# Design review: a 63-residue minibinder against a bacterial DUF3368 domain-containing protein

The target is a DUF3368 domain-containing protein from Bacteria.

Target sequence: MSVIADTTVVSNFACIEQLDILRQLHETIYISVEVHEEMKTGLEEGYQFYAFLDNHIYPFEESGWIKLTNMVDNQEFRLFSKLPSSLHPGEASSLAIAHHRGWLFMTDDLTARRQAKRLGIRLSGSLGCLVLAIERHLCTLGEANYWLNRMIEQDYKSPVNDLSSLISAGV

Starting binder sequence: MTFKEFKKLFPLSQKDYNIILVFELQKYQVDDDTEFDDEEVETLSDAIEKYGTIEAYRKYVFF

This is the structural model for those sequences.
Amino acid sequence: MSVIADTTVVSNFACIEQLDILRQLHETIYISVEVHEEMKTGLEEGYQFYAFLDNHIYPFEESGWIKLTNMVDNQEFRLFSKLPSSLHPGEASSLAIAHHRGWLFMTDDLTARRQAKRLGIRLSGSLGCLVLAIERHLCTLGEANYWLNRMIEQDYKSPVNDLSSLISAGV
Amino acid sequence: MTFKEFKKLFPLSQKDYNIILVFELQKYQVDDDTEFDDEEVETLSDAIEKYGTIEAYRKYVFF
């Protein structure tokens, strides 16, 4: 199953220099051209961690593990046009692509998550990725909590600051 | 409906509720007196009924 992410999740991992966790979990993730444009706007606004993202993105980097994609099917464009105008274009394009291609959508935006549930789209987000990384032994609870709290310092609005309550007993 | 009233409809452990509330509503440490609106109730009910067990829920949420 392919995975598409919006700016919220990619930026959380990028700003703490842990994009490699996403690569280890999923091997490849997709971003829409609209998501990429939001990142370029963020770079222009001074968010310097966006400056290195193209080094991970095919086709800007030949070996890029993040794949750039765009809406191509008329049904994708139709869904995109019907989504609430309160969604950023990156969220709306990601929802449209995920719905019509049957992909998993990674977002932390509450409005985007509500739309994904209404559309039957399989969801994840930054907390889901951190929990999964612990359970797959890619990091310890202590490491993941450190990363979560760094994301919170960079304005991630997390419902928790400690992942211990979210992991399985006996992990 | 209050969280206390909701829990009577779906008797899960507090640990299980903590997980479901985080991933369905992005809420944590919800007081028993907290009011849920109709959409929140539907979202939680649908998740609990669809997966039946916390193990099945986790398998779906943690891809």

Everything reported here about structure and binding was computed by a model; none of it was measured in an experiment.

## Trial 1: I19L, E24Q and Y28W

The first mutant changed three binder residues. Ile19 and Glu24 sat on helix 2, where Ile19 lay against the target's Leu166 and Glu24 formed a salt bridge with the target's Lys117, along with a hydrogen bond from its own backbone to that residue. Tyr28, in the loop after the helix, touched the target's Pro159, Val160 and Ser165 and hydrogen-bonded to Ser165.

The set was predicted to be strongly deleterious, and the starting design remained the best design so far. The mutant's placement was too uncertain for new contacts to be read. One likely contributor was E24Q, since glutamine has no charge to offer Lys117, but the three substitutions were not separated.

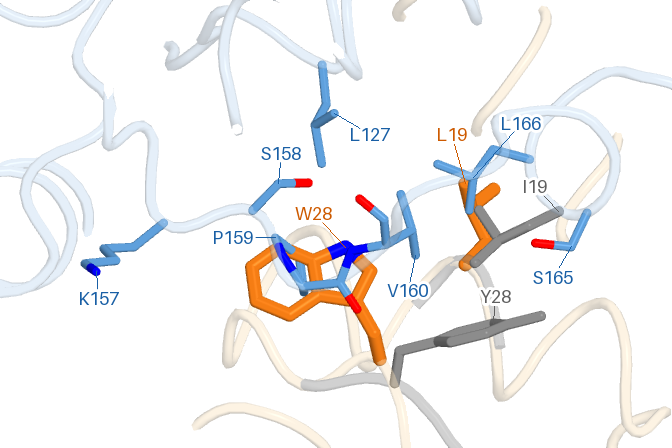
Close-up of Y28W and I19L, with old side chains gray, new ones orange and target residues blue, including Pro159, Val160, Ser165 and Leu166; the variant is laid onto the earlier design's pose. Here and below, any dashes link polar atoms that lie close in one sampled model; the text goes by what most predictions agree on, which may be fewer bonds.

## Trial 2: F23L and F62Y

Both substitutions replaced a phenylalanine of the binder. Phe23, on helix 2, lay against the target's Leu127, Gly128 and Leu166, while its backbone hydrogen-bonded to Arg113. Phe62, near the end of helix 4, covered the target's Gly128 and Val131.

In silico, this mutant underperformed the best design so far by a wide margin, and neither substitution was kept. The model gave no dependable position for Leu23 or Tyr62. A plausible reason is lost greasy contact: leucine is smaller than phenylalanine, and tyrosine brings a polar hydroxyl to a spot that had been purely hydrophobic. Which of the two mattered more cannot be told.

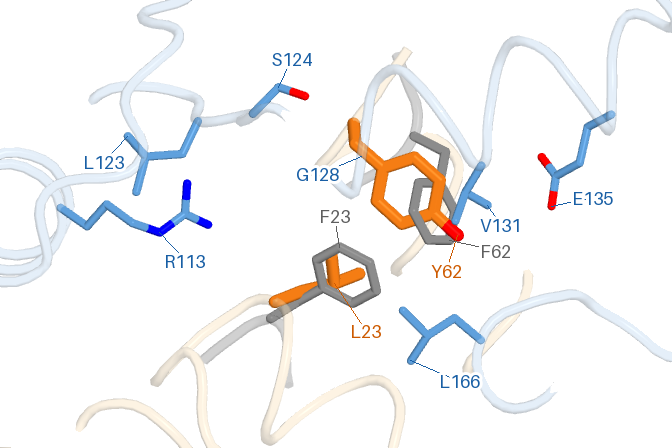
Close-up of F62Y and F23L, with the target's Arg113, Ser124, Gly128, Val131 and Leu166 among the residues drawn.

## Trial 3: Y28P and F63Q

This mutant altered two loop residues of the binder. Tyr28 was the aromatic residue beside the target's Pro159, Val160 and Ser165, with a hydrogen bond to Ser165. Phe63, the last residue of the chain, reached the target's Met1, His26, Leu104 and Arg122.

The pair was predicted to be deleterious, and the starting design stayed in place. No trustworthy new contacts emerged for either residue. Proline has neither an aromatic ring nor a hydroxyl, so it could not have replaced what Tyr28 supplied; that probably hurt, although the share owed to F63Q is unknown.

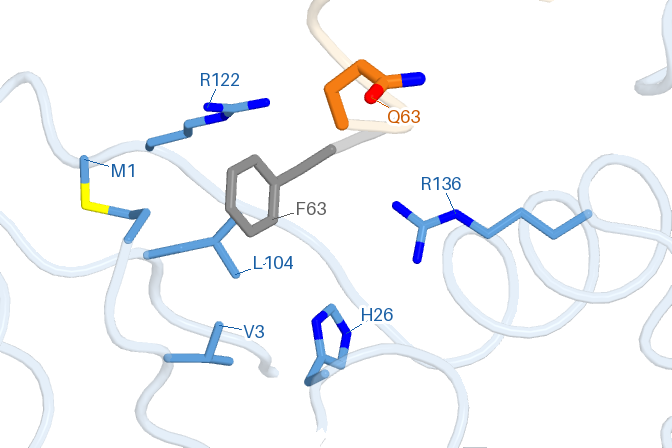
Close-up of F63Q, with the target's Met1, His26, Leu104 and Arg122 among the residues drawn.

## Trial 4: F23W and K59R

Position 23 on helix 2 was changed again, this time to a larger aromatic residue. The original Phe23 contacted the target's Leu127, Gly128 and Leu166 and held its backbone hydrogen bond to Arg113. Lys59, on helix 4, had only marginal contact with the target's Arg122.

The modelled interface deteriorated, and neither substitution was carried forward. Trp23 kept the backbone hydrogen bond to Arg113 but now lay against Arg113, Ser124 and Gly128, having lost Leu127 and Leu166. Arg59 was as marginal as the lysine before it. The likelier culprit was therefore the bulk of tryptophan, which seems to have been displaced from the hydrophobic residues, though the two changes were made together.

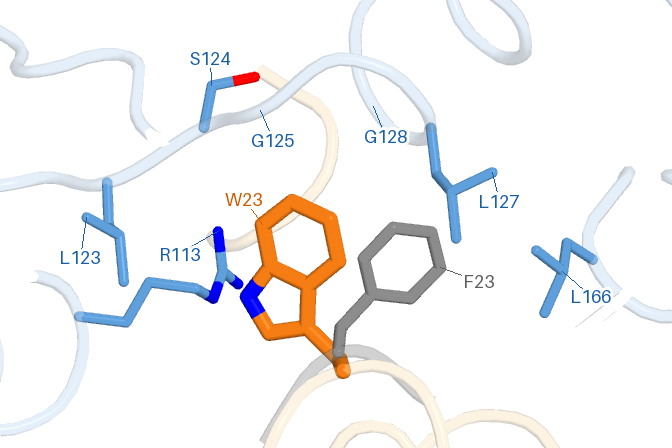
Close-up of F23W, with the target's Arg113, Ser124, Leu127, Gly128 and Leu166 among the residues drawn.

## Trial 5: Q26A, R58E and K59R

Gln26, in the loop after helix 2, touched the target's Leu110. Arg58, on helix 4, did more: it formed a salt bridge with the target's Glu135, hydrogen-bonded to Ser168 and to the backbone of Leu166, and lay against Ile167 and Ser168. Lys59 again contributed little beyond a faint contact with Arg122.

This mutant was predicted to diminish binding greatly, so the starting design held its place. Its pose was not reliable enough to describe new contacts. R58E put a negative charge where a positive one had faced Glu135, and the resulting repulsion is a reasonable explanation, with some loss from Q26A also possible.

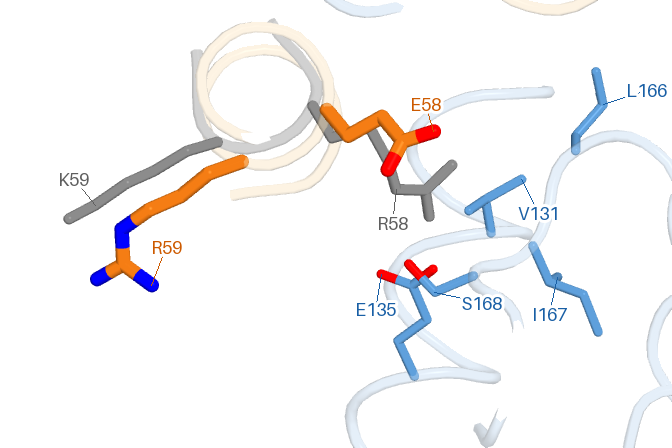
Close-up of R58E and K59R, with the target's Val131, Glu135, Leu166, Ile167 and Ser168 drawn and the variant laid onto the earlier design's pose.

## Trial 6: F23Y, E24D and Q26L

Three nearby binder positions changed at once. Phe23 filled the area by the target's Leu127, Gly128 and Leu166; Glu24 formed the salt bridge with Lys117; Gln26 rested against Leu110.

The outcome was a strongly deleterious prediction, and all three substitutions were dropped. The model could not place the new side chains with any assurance. F23Y added a polar hydroxyl in a largely hydrophobic area, which may have been costly. E24D kept the negative charge on a shorter side chain, and the trial does not show whether that mattered.

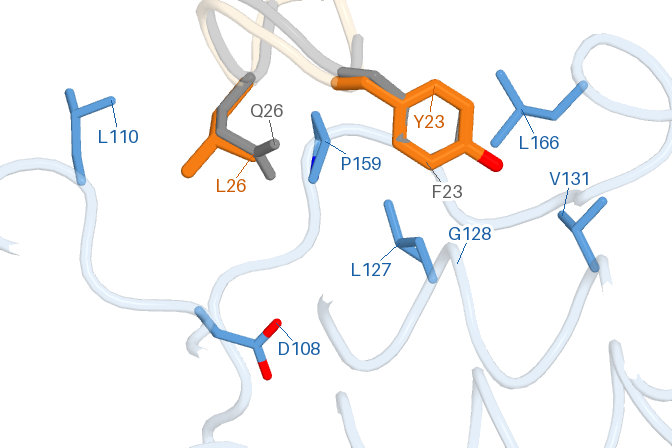
Close-up of F23Y and Q26L, with the target's Leu110, Leu127, Gly128 and Leu166 among the residues drawn.

## Trial 7: K27E and F63Y

Lys27, in the loop after helix 2, had a slight contact with the target's Pro159. Phe63, at the chain's end, touched Met1, His26, Leu104 and Arg122 of the target.

Together the substitutions were predicted to be deleterious, leaving the starting design as the best design so far. Glu27 stayed as peripheral as Lys27 had been. Tyr63 made a backbone hydrogen bond to Arg122 and touched Leu132, but the contacts with Met1, His26 and Leu104 were gone. That smaller hydrophobic footprint may account for the result, although K27E also changed the charge of the loop.

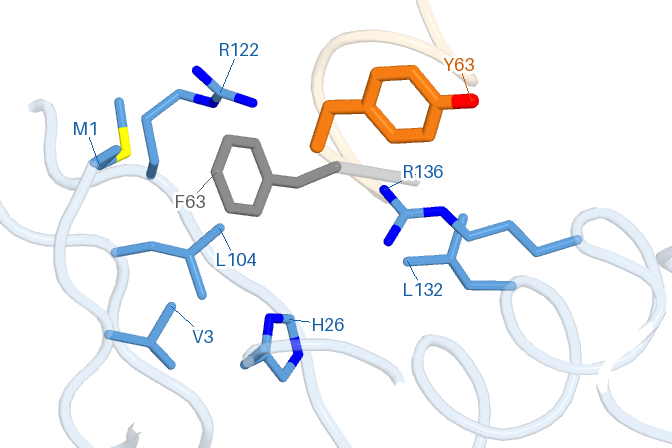
Close-up of F63Y, with the target's Met1, His26, Leu104, Arg122 and Leu132 among the residues drawn.

## Trial 8: I19A, F23Y and E24P

All three substitutions fell on helix 2 of the binder. Ile19 contacted the target's Leu166, Phe23 contacted Leu127, Gly128 and Leu166, and Glu24 paired with Lys117.

The mutant ranked far below the best design so far in silico, and nothing was retained. No new contacts could be assigned with confidence. Proline is a poor fit within a helix and carries no charge for Lys117, so E24P offers a plausible reason. The smaller Ala19 and the more polar Tyr23 may have added to the damage.

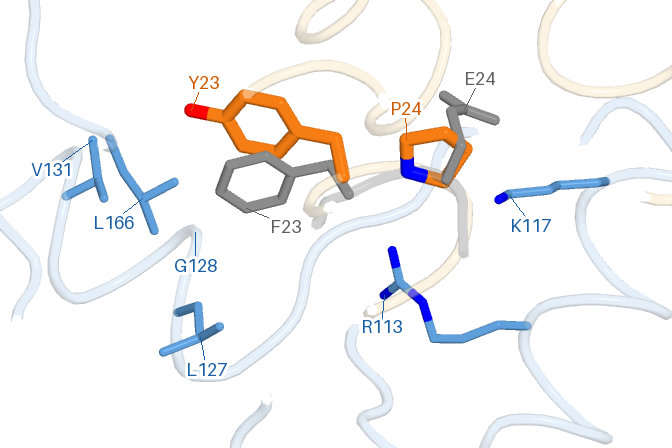
Close-up of F23Y and E24P, with the target's Arg113, Lys117, Leu127, Gly128 and Leu166 among the residues drawn and the variant laid onto the earlier design's pose.

## Trial 9: T43Y and F63R

Thr43, on helix 3 of the binder, lay near the target's Lys117 with little real contact. Phe63, at the end of the chain, covered the target's Met1, His26, Leu104 and Arg122.

This mutant was predicted to be beneficial, and both substitutions were carried forward into a new best design so far. Tyr43 now lay against Lys117, and the binder's Glu40 gained a salt bridge with the target's Arg114. Arg63 kept contact only with Arg122, a residue of like charge, so that change does not obviously explain the gain. The broader surface of Tyr43 is the more natural explanation, but the pair was never split.

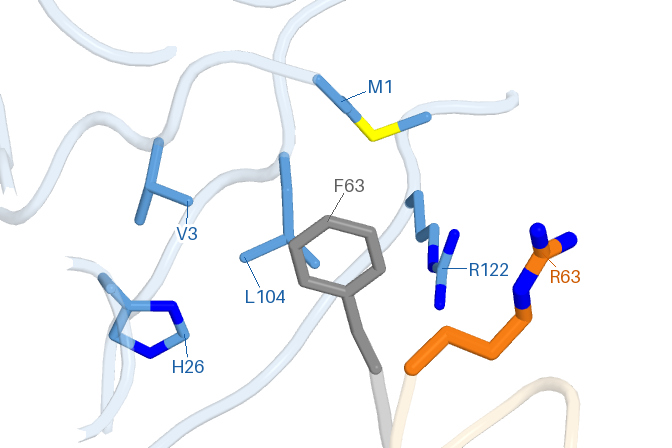
Close-up of F63R, with the target's Met1, Val3, His26, Leu104 and Arg122 drawn.

## Trial 10: F23L, F62Y and R63Q

The first two substitutions were those of trial 2, now made alongside Tyr43 and with a third change. Phe23 contacted the target's Leu127 and Leu166 and kept its backbone hydrogen bond to Arg113. Phe62 covered Gly128 and Val131. Arg63 sat against the like-charged Arg122.

The modelled interface improved by a large margin, and all three substitutions were kept. Leu23 retained its earlier contacts and added Val131. Tyr62 moved to Leu104, Ser124 and Leu132, with a hydrogen bond to Ser124, and Gln63 made a backbone hydrogen bond to Arg122. Elsewhere, the binder's Lys15 and Asn18 gained contacts with the target's tail, while Ile19 lost Leu166, Glu24 its salt bridge with Lys117, and Tyr28 its contact with Val160.

Removing the like charge at position 63 probably helped. Since F23L and F62Y had fared badly on the starting design, their value appears to depend on the surrounding residues.

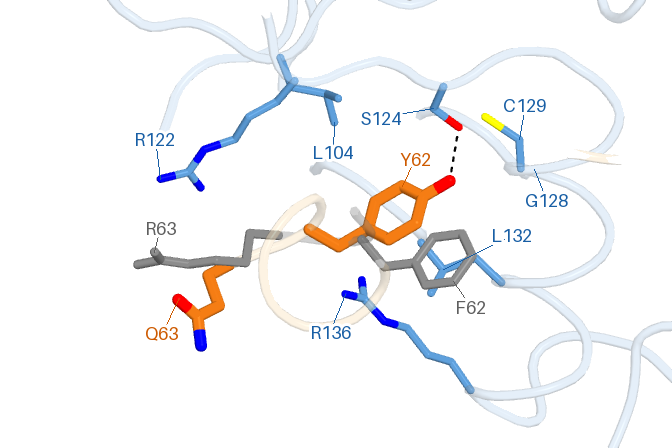
Close-up of F62Y and R63Q, with the target's Leu104, Arg122, Ser124 and Leu132 among the residues drawn and the old binder laid onto the new pose.

## Trial 11: Q26V, D37W and Y62I

In the best design so far, the binder's Gln26 touched the target's Leu110 and Arg113. Asp37, in the loop before helix 3, formed a salt bridge with Arg114. Tyr62 contacted Leu104, Ser124 and Leu132 and hydrogen-bonded to Ser124.

The three substitutions were jointly predicted to be strongly deleterious, and none was adopted. New contacts could not be read from the uncertain pose. Each new residue was hydrophobic, and between them they removed a negative charge facing Arg114 and a hydroxyl facing Ser124. Lost polar pairing is thus a likely cause, without a clear division of blame.

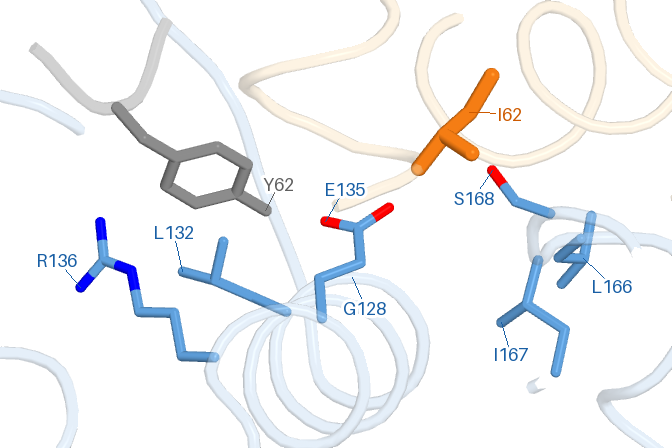
Close-up of Y62I, with the target's Gly128, Leu132, Glu135 and Leu166 among the residues drawn and the variant laid onto the earlier design's pose.

## Trial 12: F10Y, Y28P and Y43V

Phe10, in a binder loop, had no lasting contact with the target. Tyr28 touched the target's Ser158 and Pro159, and its side chain hydrogen-bonded to the backbone of Lys157. Tyr43 lay against Lys117.

Binding was predicted to diminish sharply, and the best design so far did not change. The new side chains had no dependable placement. Two contacting tyrosines were lost at once, and neither proline nor valine could supply an aromatic ring or a hydroxyl. That probably outweighed F10Y, which lay away from the target.

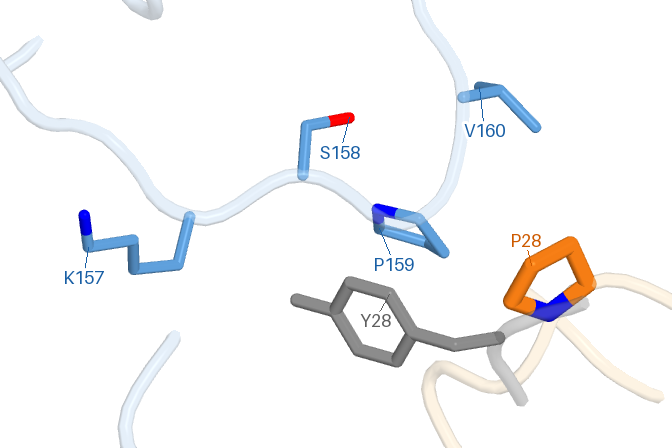
Close-up of Y28P, with the target's Lys157, Ser158, Pro159 and Val160 drawn and the variant laid onto the earlier design's pose.

## Trial 13: L23D and R58E

Leu23, on helix 2 of the binder, contacted the target's Leu127, Val131 and Leu166, and its backbone hydrogen-bonded to Arg113. Arg58, on helix 4, formed a salt bridge with the target's Glu135.

The mutant underperformed heavily in silico, and both residues stayed as they were. The prediction gave no firm new contacts. The chemistry was unfavorable at each position: a charged aspartate replaced a hydrophobic residue among hydrophobic neighbors, and a glutamate faced Glu135. Either could have been enough, but the trial does not isolate them.

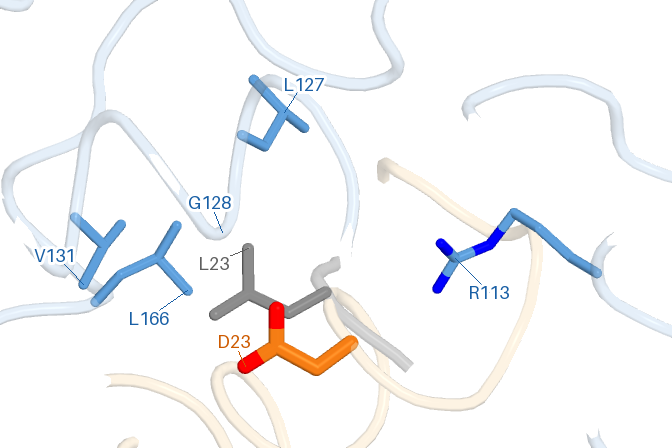
Close-up of L23D, with the target's Arg113, Leu127, Gly128, Val131 and Leu166 drawn and the variant laid onto the earlier design's pose.

## Trial 14: K15R, Q26F and Y28S

Lys15, on helix 2 of the binder, touched Ile167 and Ser168 in the target's tail and hydrogen-bonded to Ser168. Gln26 contacted Leu110 and Arg113. Tyr28 contacted Ser158 and Pro159 and bonded to the backbone of Lys157.

A large predicted loss followed, and the three substitutions were set aside. No reliable contacts were available for the new residues. Serine kept a hydroxyl at position 28 but lost the ring, so reduced contact with Pro159 may be part of the reason. K15R preserved the positive charge, and its own effect remains unknown.

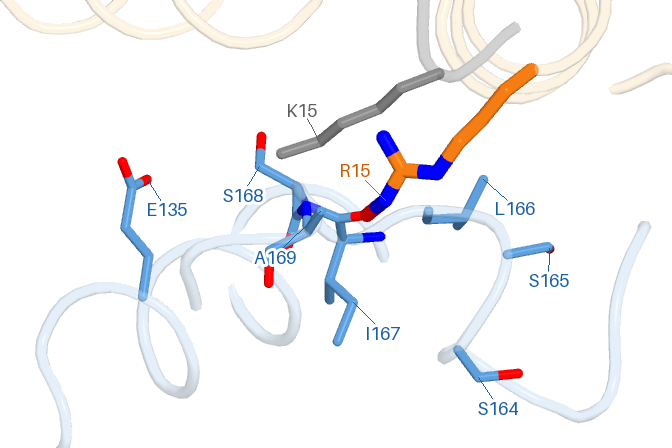
Close-up of K15R, with the target's Glu135, Leu166, Ile167 and Ser168 among the residues drawn.

## Trial 15: Y43R and E55S

Tyr43, on helix 3 of the binder, lay against the target's Lys117. Glu55, on helix 4, had a weak contact with Ser168.

The pair was predicted to be strongly deleterious and was not kept. The binder settled in a different pose, in which neither Arg43 nor Ser55 held a lasting contact with the target. Arginine would have brought a second positive charge toward Lys117, so repulsion may have helped to unseat the original arrangement.

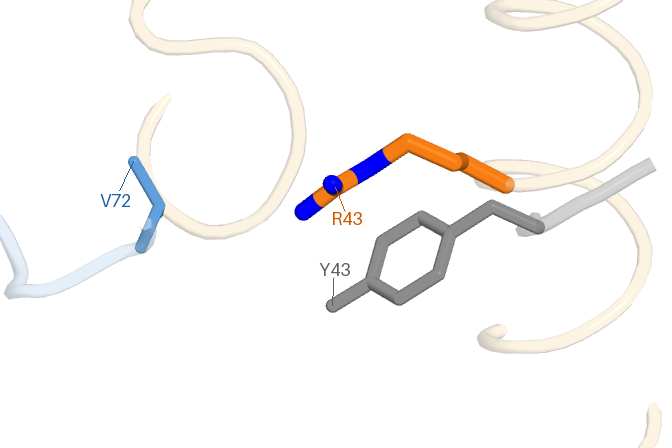
Close-up of Y43R, with the target's Val72 drawn and the old binder laid onto the new pose.

## Trial 16: Y28R and E40L

Tyr28 of the binder contacted the target's Ser158 and Pro159 and hydrogen-bonded to the backbone of Lys157. Glu40, on helix 3, formed a salt bridge with the target's Arg114.

The modelled interface deteriorated severely, and the best design so far was retained. The new residues could not be placed reliably. Leucine cannot form a salt bridge with Arg114, and arginine put a positive charge near Lys157; the shift in charge is a sensible explanation for the pair as a whole.

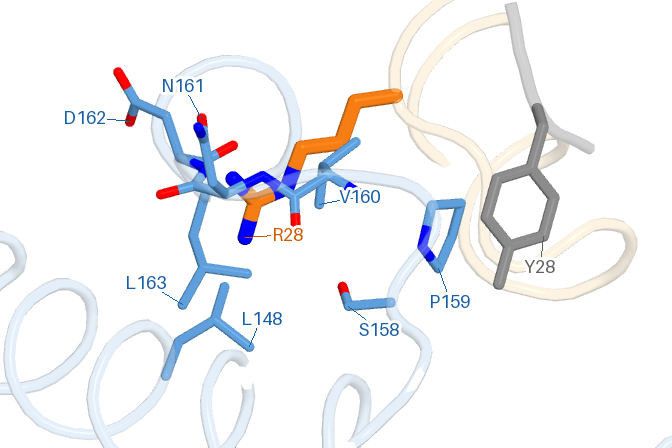
Close-up of Y28R, with the target's Ser158, Pro159 and Val160 among the residues drawn and the variant laid onto the earlier design's pose.

## Trial 17: Y43I and Y62F

Tyr43 of the binder lay against the target's Lys117. Tyr62, on helix 4, contacted Leu104, Ser124 and Leu132 and formed a hydrogen bond with Ser124.

This mutant was predicted to bind far less well, and neither substitution was adopted. Ile43 still touched Lys117. Phe62, however, lay against Gly128, Val131 and Leu132, without Leu104 or Ser124. Glu24 regained its salt bridge with Lys117, Tyr28 its contact with Val160, and Arg58 a hydrogen bond to the backbone of Leu166. In exchange, Lys15 lost Ile167 and its bond to Ser168, and Asn18 its bond to the backbone of Ser165. The missing hydroxyl of Phe62 fits the loss of the Ser124 bond, but Y43I may also have contributed.

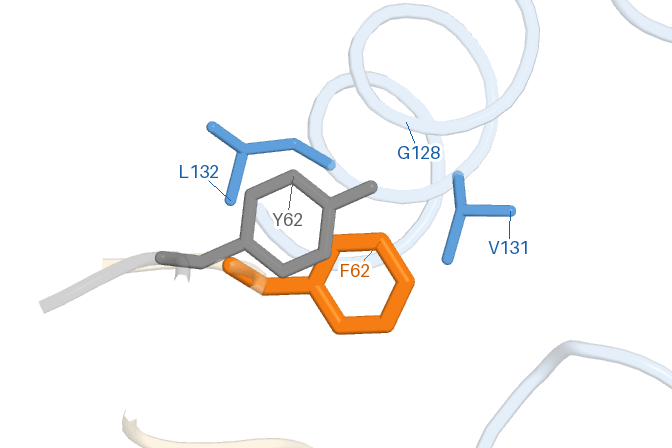
Close-up of Y62F, with the target's Gly128, Val131 and Leu132 drawn and the old binder laid onto the new pose.

## Trial 18: K15H and D37W

Lys15 of the binder contacted the target's Ile167 and Ser168, with a hydrogen bond to Ser168. Asp37, in the loop before helix 3, formed a salt bridge with Arg114.

The pair was predicted to be deleterious, so both original residues stayed. His15 touched Leu166, Ile167 and Ser168 but lacked the hydrogen bond. Trp37 lay against Arg114 without a salt bridge, and Glu40 lost its own salt bridge with the same arginine. Weaker charge pairing around Arg114 is the likely reason, with K15H a possible contributor.

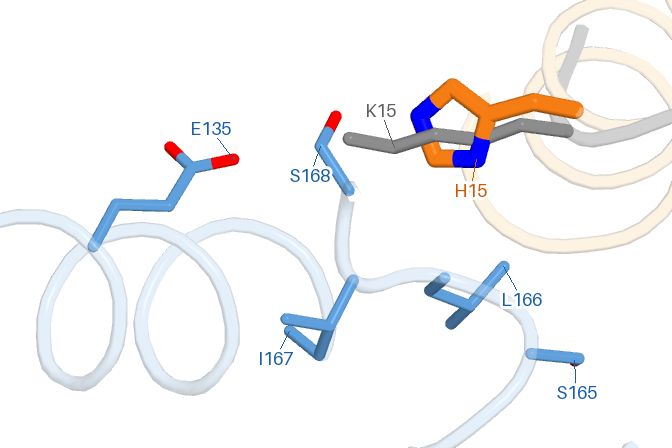
Close-up of K15H, with the target's Glu135, Ser165, Leu166, Ile167 and Ser168 drawn.

## Trial 19: L25I, D37S and E55D

Leu25, on helix 2 of the binder, had slight contact with the target's Lys117. Asp37 formed a salt bridge with Arg114, and Glu55, on helix 4, lay loosely near Ser168.

The substitutions were predicted to be strongly deleterious together, and none was kept. The mutant's contacts could not be established. Serine has no charge to pair with Arg114, which makes D37S the most readily explained loss; the mild changes at positions 25 and 55 offer no clear reason.

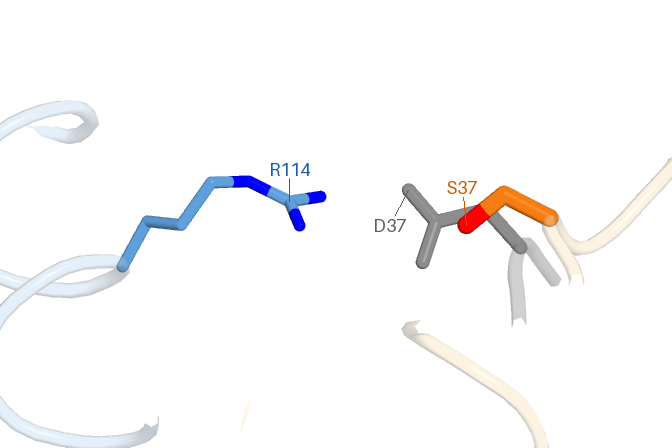
Close-up of D37S, with the target's Arg114 drawn and the variant laid onto the earlier design's pose.

## The best design overall

The mutant from trial 10 remained the best. Relative to the starting design it carried F23L, T43Y, F62Y and F63Q, and it was predicted to outperform that design by a large margin.

Final binder sequence: MTFKEFKKLFPLSQKDYNIILVLELQKYQVDDDTEFDDEEVEYLSDAIEKYGTIEAYRKYVYQ

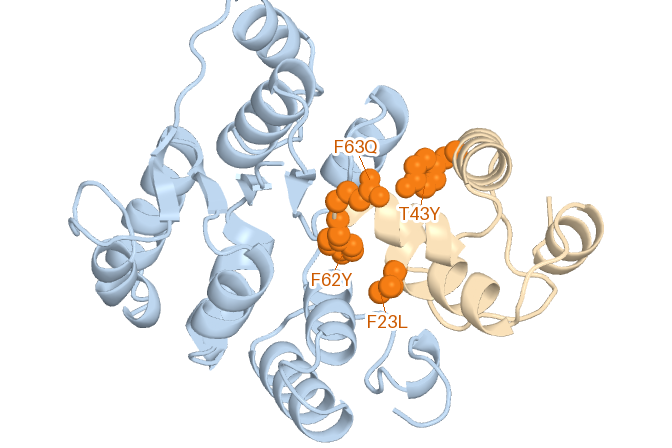
The whole final complex, with the target pale blue, the binder pale orange and the side chains that differ from the start shown as orange spheres.

## What this target wants from a binder

The predictions favor a hydrophobic residue at binder position 23, facing the target's Leu127, Val131 and Leu166. Leucine served there in the final design, though it failed alongside F62Y on the starting design. Mutants with tryptophan, tyrosine or aspartate there all lost ground.

At position 62, they favor tyrosine, which reaches Leu104, Ser124 and Leu132, provided its surroundings suit it. At position 63, glutamine did well in the final design but not beside Y28P in the starting one, so its value also depends on context.

The target's Arg113, Arg114 and Lys117 form a positively charged area. Acidic side chains at positions 37, 39 and 40 suit Arg114, and every mutant that replaced Asp37 or Glu40 fared worse. Glu39 was never varied. Tyrosine at position 43 suits Lys117, while valine, isoleucine and arginine there all appeared in losing mutants.

On the other side, a positive residue at position 58 suits Glu135, and both mutants with glutamate there did much worse. Lysine at position 15 and tyrosine at position 28 suit the target's tail and the loop around Lys157 to Pro159. No replacement tried at either position came out ahead.

What to avoid, then, is reversing charge opposite Glu135, removing acids opposite Arg114, or placing charge among the hydrophobic residues around position 23. These lessons keep one doubt in common: every mutant combined substitutions, so no single change was proven decisive. Testing them one at a time would be the most informative next step.